# Nanobody replacements against a molybdopterin synthase sulfur carrier subunit

Target sequence: MTQHFKVLYFASAKDASKTDGDKFEWSDNINAEALTKLLLERHPDLAPILKISMFAVNMEYMDQDNSWTVQPGDEVAIIPPVSGG

Starting nanobody: EVQLVESGGGLVQPGGSLTLSCAASGFTFSINNMAWYRQAPGKKRELVAGIFAGGGTRYMDSVKGRFTISRDNAKNSVYLQMNSLRAEDTAVYYCAAILRYPPRKKYWGQGTLVTVSS

Backbone model:
Amino acid sequence: MTQHFKVLYFASAKDASKTDGDKFEWSDNINAEALTKLLLERHPDLAPILKISMFAVNMEYMDQDNSWTVQPGDEVAIIPPVSGG
Amino acid sequence: EVQLVESGGGLVQPGGSLTLSCAASGFTFSINNMAWYRQAPGKKRELVAGIFAGGGTRYMDSVKGRFTISRDNAKNSVYLQMNSLRAEDTAVYYCAAILRYPPRKKYWGQGTLVTVSS
Repeated sequence: MTQHFKVLYFASAKDASKTDGDKFEWSDNINAEALTKLLLERHPDLAPILKISMFAVNMEYMDQDNSWTVQPGDEVAIIPPVSGG
Repeated sequence: EVQLVESGGGLVQPGGSLTLSCAASGFTFSINNMAWYRQAPGKKRELVAGIFAGGGTRYMDSVKGRFTISRDNAKNSVYLQMNSLRAEDTAVYYCAAILRYPPRKKYWGQGTLVTVSS
């Protein structure tokens, strides 16, 4: 049985990927570094966006390190900087 | 100190509508994600709807097309418009503030009860 997770793209990430989301096959030990590699394989133009963006997993902003991994069924959002406020 | 104050819960008949409101204070509202969760008796708390700082929205499947989440950054408020309510929507609804800084930090309101019953 193949498990999956989703990635959501907003603002400049949506523009660079030319889509509002992707579905990825899940595997063990997808940390932030591994996730970044998967995203760049699918959408190379995300490179400058990812440098300045945070990941949110199921709406929760995540640490910018390798302390967490993607789980089956997660929705990962690419959150570029937000102006205004 | 972070505060989230929910309002708008109550008793409503099936098919009816309610608007939940959540007024936030004590943090920079505009950069944070906001969400509504719900918890029915004997069940796990579940995400109902979320709204990202940039305005993107997410909904659980069973509420898509019936519920609409929105935010007003000028009023530091988030709303949940609930239409076509069903008995299974009965739960305590919680506003959550999901902080960008520090990461992995959430604050919760005390909850507002929504009861859908004849």

The target is the molybdopterin synthase sulfur carrier subunit from Mortierellaceae. Its site combines a largely hydrophobic strand surface (Leu8, Phe10, Met54, Ala77 and Ile79, alongside acidic Glu75) with a loop spanning Asn58 to Asp63.

Structures and binding effects here all come from computational prediction, with nothing measured. Each candidate modifies the template, the best design so far. Numbering is sequential along each chain and follows no antibody scheme.

## The target loop and neighbouring strands

The first replacement is p.Asn33Val in CDR1. Binder Asn33 rests against target Met59 and Tyr61, hydrogen-bonding to the Met59 backbone and to Tyr61. The candidate ranks worse. Valine keeps only the Tyr61 packing, and binder Ile31 loses its backbone hydrogen bond to that tyrosine. The missing polar amide is the likely cause.

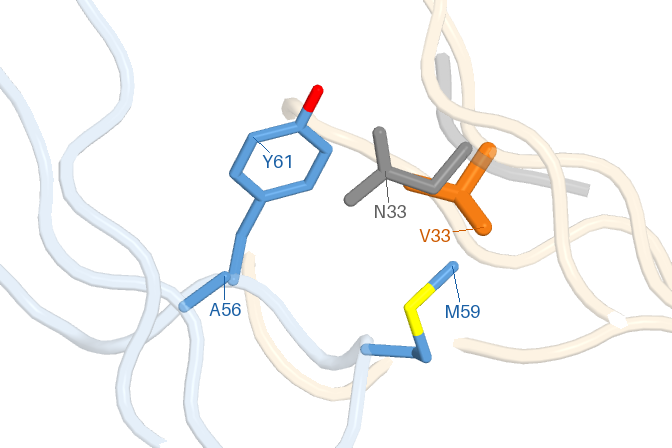
Replacement p.Asn33Val, with the old side chain gray, the new one orange, and target Ala56, Met59 and Tyr61 blue. Dashes in these pictures mark polar contacts in a single prediction; the text counts only contacts that most of the models share.

In CDR3, p.Leu99Met changes a leucine that only grazes target Tyr61. This scores above the starting design and becomes the template. Methionine makes equally marginal contact, so the contacts do not explain the gain.

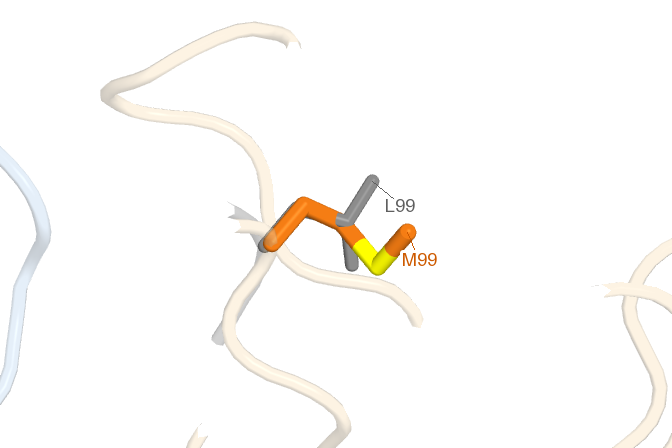
Replacement p.Leu99Met, with no target residue near enough to draw.

Replacement p.Arg58Glu reverses a charge in CDR2. The arginine lies against target Met59 and forms a salt bridge with Glu75, close to the positive Lys6. The result ranks far worse. Glutamate touches target Leu8, Met59 and Glu75, probably turning attraction to Glu75 into repulsion.

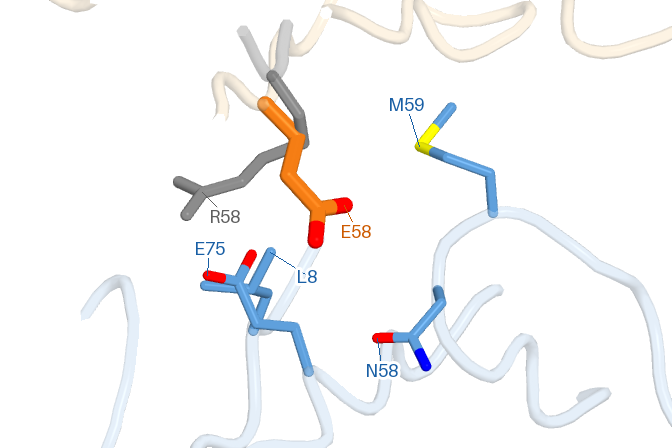
Replacement p.Arg58Glu beside target Leu8, Asn58, Met59 and Glu75.

## Around target Tyr61

With p.Asn32Phe, an aromatic ring replaces a CDR1 asparagine that just brushes target Tyr61. The candidate scores far below the template and has no reliable placement on the target. The bulky ring may disturb the shape of CDR1.

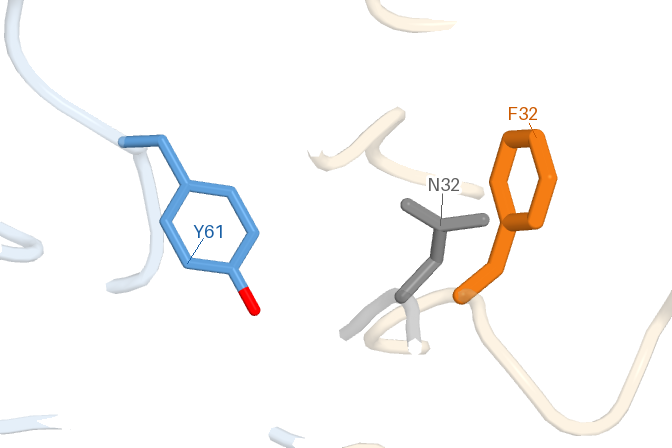
Replacement p.Asn32Phe near target Tyr61.

Next, p.Pro103Asn alters a CDR3 proline nestled among target Met54, Tyr61, Met62 and Asp63. It is far inferior by the score, and its binding geometry is uncertain. Proline plausibly supplies both nonpolar packing and a backbone restraint that asparagine lacks.

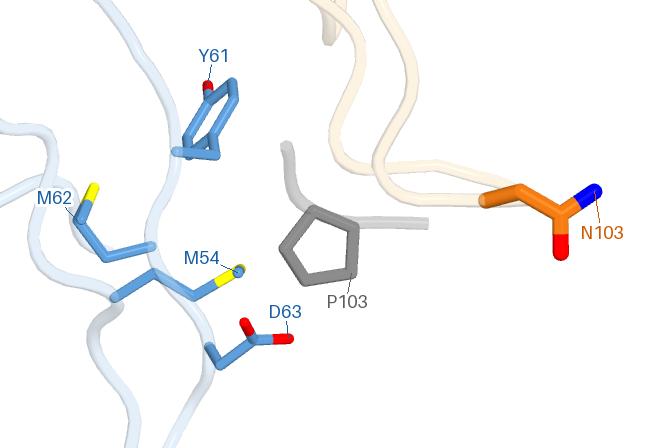
Replacement p.Pro103Asn, overlaid on the template's pose, with target Met54, Tyr61, Met62 and Asp63.

Replacement p.Asn33Val recurs, now alongside binder Met99. The asparagine still packs against and hydrogen-bonds to target Met59 and Tyr61. Again the candidate ranks worse. Valine touches both residues this time but bonds to neither, suggesting that packing alone is insufficient here.

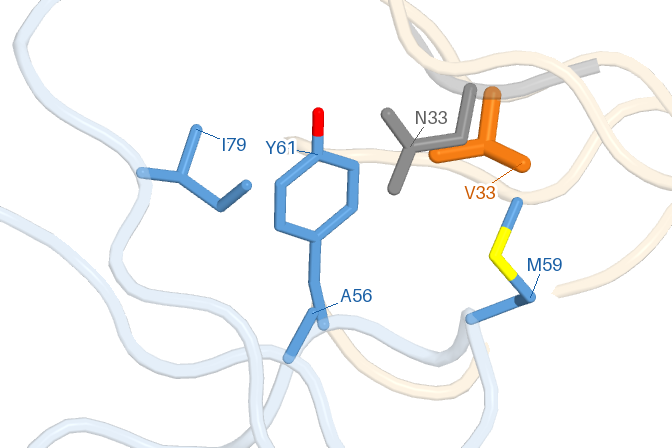
Replacement p.Asn33Val with target Ala56, Met59, Tyr61 and Ile79.

## CDR3 and the loop's acidic residues

Replacement p.Arg104Tyr changes an arginine that forms salt bridges with target Glu60 and Asp63, lies along Glu60 and Met62, and shares a backbone-to-backbone hydrogen bond with Tyr61. The candidate scores far below the template. No dependable complex emerges, perhaps because a neutral ring cannot replace the charge pairing.

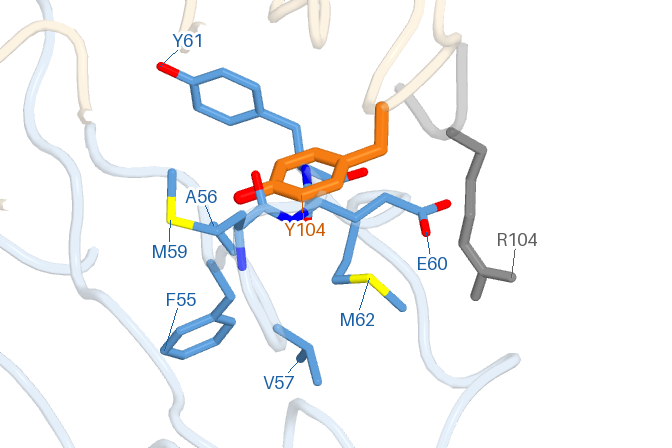
Replacement p.Arg104Tyr, overlaid on the template's pose, with target residues including Met59, Glu60, Tyr61 and Met62.

A small polar side chain takes the same place by target Glu60 and Asp63 in p.Arg104Ser. This also ranks far worse, with its placement unresolved. Serine lacks arginine's reach and charge, so tyrosine's bulk is unlikely to be the whole problem.

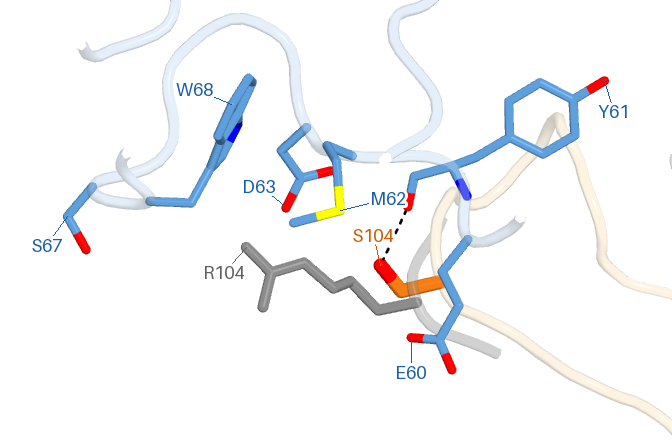
Replacement p.Arg104Ser with target Glu60 to Asp63, Ser67 and Trp68.

In p.Arg104Asp, that salt-bridging arginine becomes an acid. By the score it is far inferior, and the prediction settles on no trustworthy arrangement. Aspartate may repel the target's acids, but the loss of a long, positive side chain is the simplest explanation for all three variants.

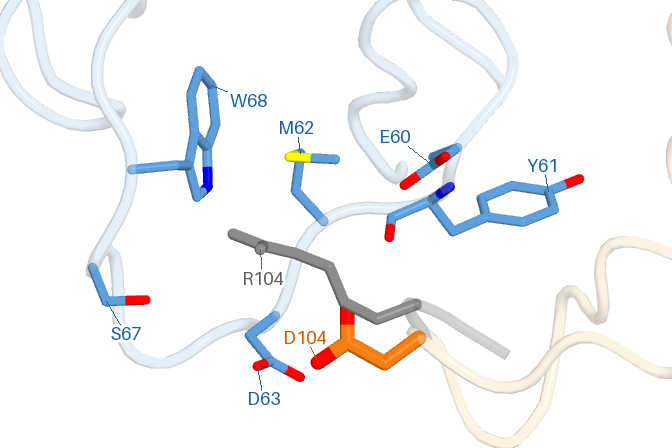
Replacement p.Arg104Asp with target Glu60 to Asp63, Ser67 and Trp68.

## The strand surface and its borders

Replacement p.Arg100Ile concerns a CDR3 arginine lying across target Met54 and Tyr61. The candidate ranks worse. Isoleucine retains only Tyr61, and two links to the target disappear elsewhere: binder Ile31 to Tyr61 and binder Arg104 to Glu60. A shorter, branched side chain may span this surface less well.

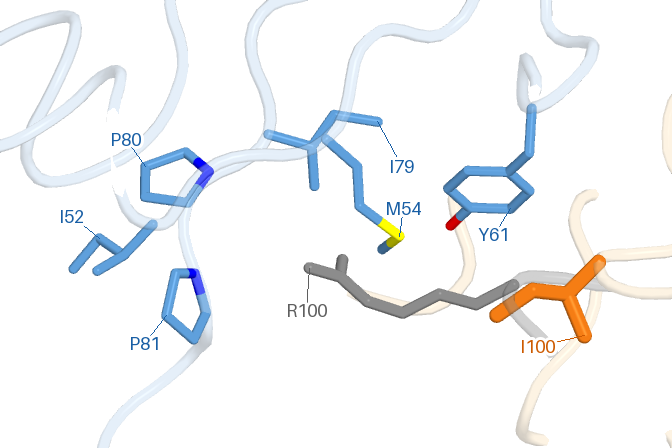
Replacement p.Arg100Ile with target Ile52, Met54, Tyr61 and Ile79 to Pro81.

Back in CDR2, p.Arg58Ser shortens the residue that touches target Met59 and pairs with Glu75. It scores about level with the template, which is kept. Serine hydrogen-bonds to target Glu75, while binder Leu47 picks up contact with target Met59. A neutral donor therefore seems adequate. The same binder Ile31 and Arg104 links vanish here too, so their loss need not lower a candidate's rank.

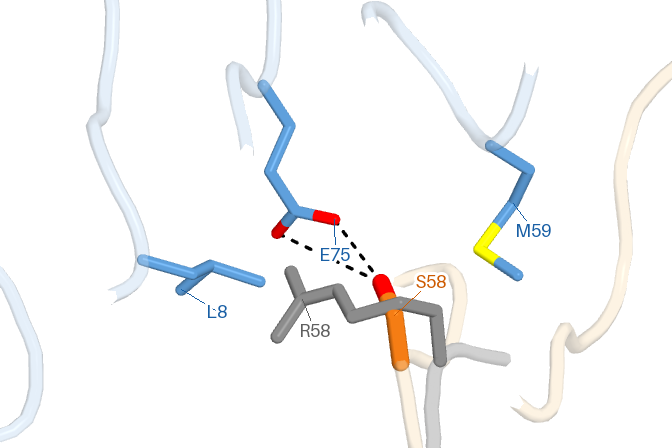
Replacement p.Arg58Ser beside target Leu8, Met59 and Glu75.

Replacement p.Phe52Ile removes a CDR2 ring seated on target Leu8, Phe10, Met59, Ala77 and Ile79. This candidate is inferior by the score. Isoleucine reaches only Phe10 and Met59 of that patch. The reduced hydrophobic coverage probably outweighs a new hydrogen bond from binder Arg58 to target Asn58.

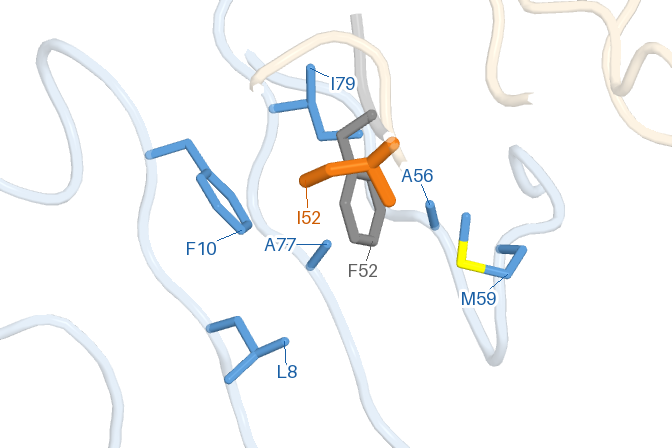
Replacement p.Phe52Ile with target Leu8, Phe10, Ala56, Met59, Ala77 and Ile79.

With p.Arg100Ala, the arginine over target Met54 and Tyr61 shrinks to a methyl side chain. The result scores below the template. Alanine still touches both residues, though binder Arg104 loses its salt bridge to target Glu60. As with isoleucine, arginine's length or charge may be what is missed.

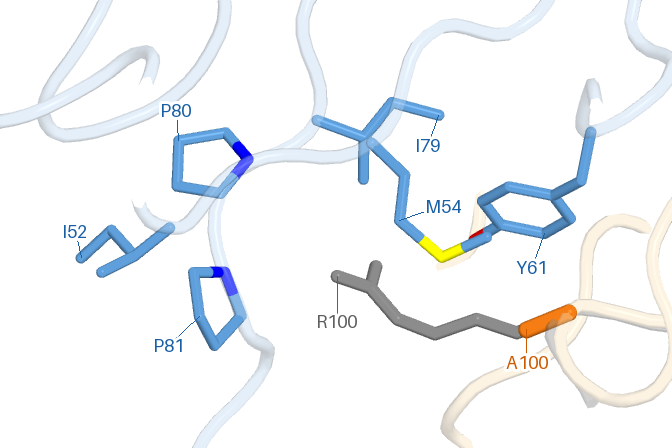
Replacement p.Arg100Ala with target Ile52, Met54, Tyr61 and Ile79 to Pro81.

Replacement p.Gly50Gln adds a side chain where a CDR2 glycine scarcely meets target Met59. The candidate ranks far worse and cannot be placed with confidence. There may be no room for glutamine beside the target loop.

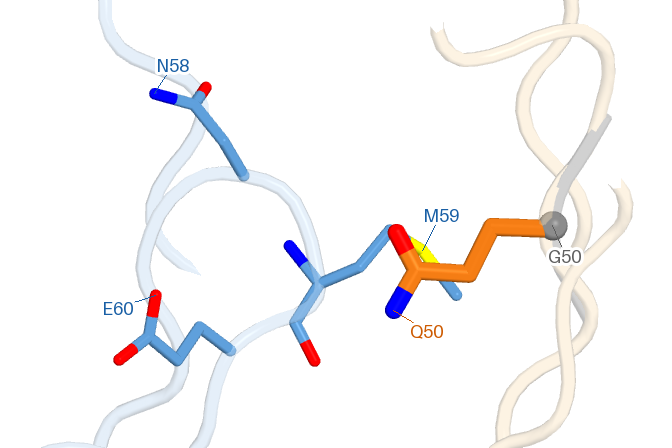
Replacement p.Gly50Gln, overlaid on the template's pose, with target Asn58, Met59 and Glu60.

In p.Phe52Tyr, a hydroxyl is added to the ring covering target Leu8, Phe10, Met59, Ala77 and Ile79. The candidate is superior by the score and becomes the template, retaining binder Met99. Tyrosine keeps that patch except Ile79, and both touches and hydrogen-bonds to target Glu75. Elsewhere, binder Arg58 gains a hydrogen bond to target Asn58 and binder Arg100 bonds to the backbone of target Ile79 and Pro80, while binder Asn33 loses its bond to target Tyr61. Aromatic packing with a polar tip likely suits this acid-edged patch, although the surrounding adjustments may contribute.

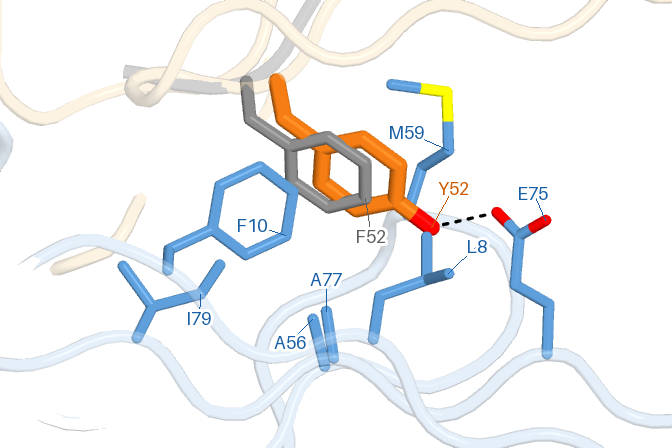
Replacement p.Phe52Tyr with target Leu8, Phe10, Ala56, Met59, Glu75, Ala77 and Ile79.

On this template, p.Arg100Pro replaces the arginine that covers target Met54 and Tyr61 and now bonds to the Ile79 and Pro80 backbone. It ranks far worse. Proline keeps the packing but loses both hydrogen bonds, and binder Pro103 parts from target Met54, Tyr61 and Met62. Binder Asn33 regains its bond to target Tyr61, but the lost bonds and a probable reshaping of CDR3 appear to matter more.

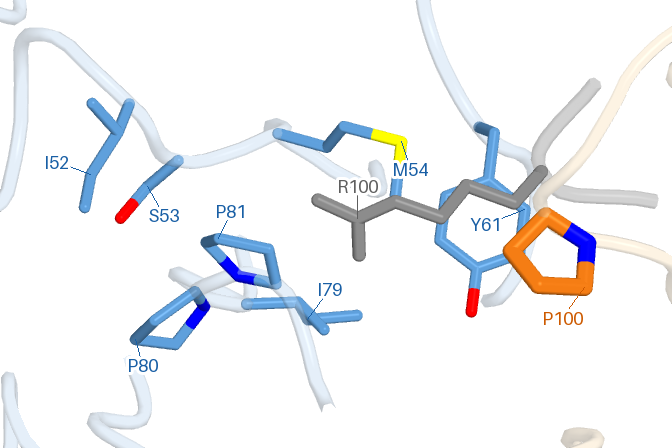
Replacement p.Arg100Pro with target Ile52 to Met54, Tyr61 and Ile79 to Pro81.

## The whole interface

The best design carries p.Leu99Met and p.Phe52Tyr. It ranks far better than the start, and its interface is predicted with moderate confidence.

Final nanobody: EVQLVESGGGLVQPGGSLTLSCAASGFTFSINNMAWYRQAPGKKRELVAGIYAGGGTRYMDSVKGRFTISRDNAKNSVYLQMNSLRAEDTAVYYCAAIMRYPPRKKYWGQGTLVTVSS

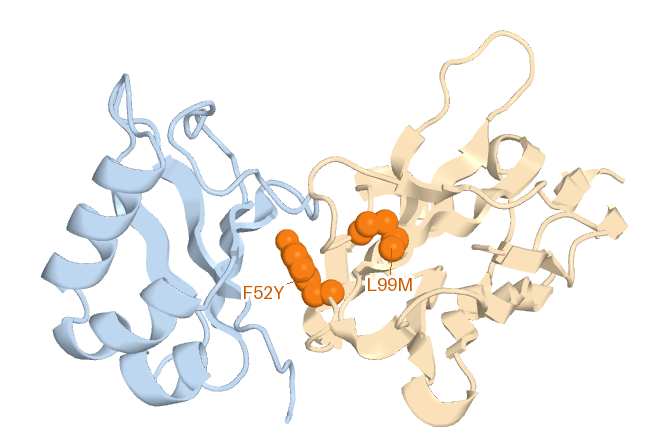
The final complex, with the target pale blue, the binder pale orange, and the side chains from p.Phe52Tyr and p.Leu99Met as orange spheres.

On the strand surface, the predictions favor an aromatic residue at binder position 52, preferably tyrosine, which covers the hydrophobic patch and reaches target Glu75. Binder position 58 accepts arginine or serine as a partner for that same acid. Along the target loop, they favor binder Asn33 for hydrogen bonding, Pro103 for compact packing, and Arg104 for charge pairing, in the final model with target Asp63. Binder Arg100 spans target Met54 and Tyr61 and reaches the backbone beyond, while methionine is preferred to leucine at binder position 99 for no evident structural reason.

For predicted binding, the binder changes to avoid are an acid at 58 or 104, loss of arginine at 100 or 104, bulk at 32 or 50, and removal of the amide at 33, the aromatic ring at 52 or the proline at 103.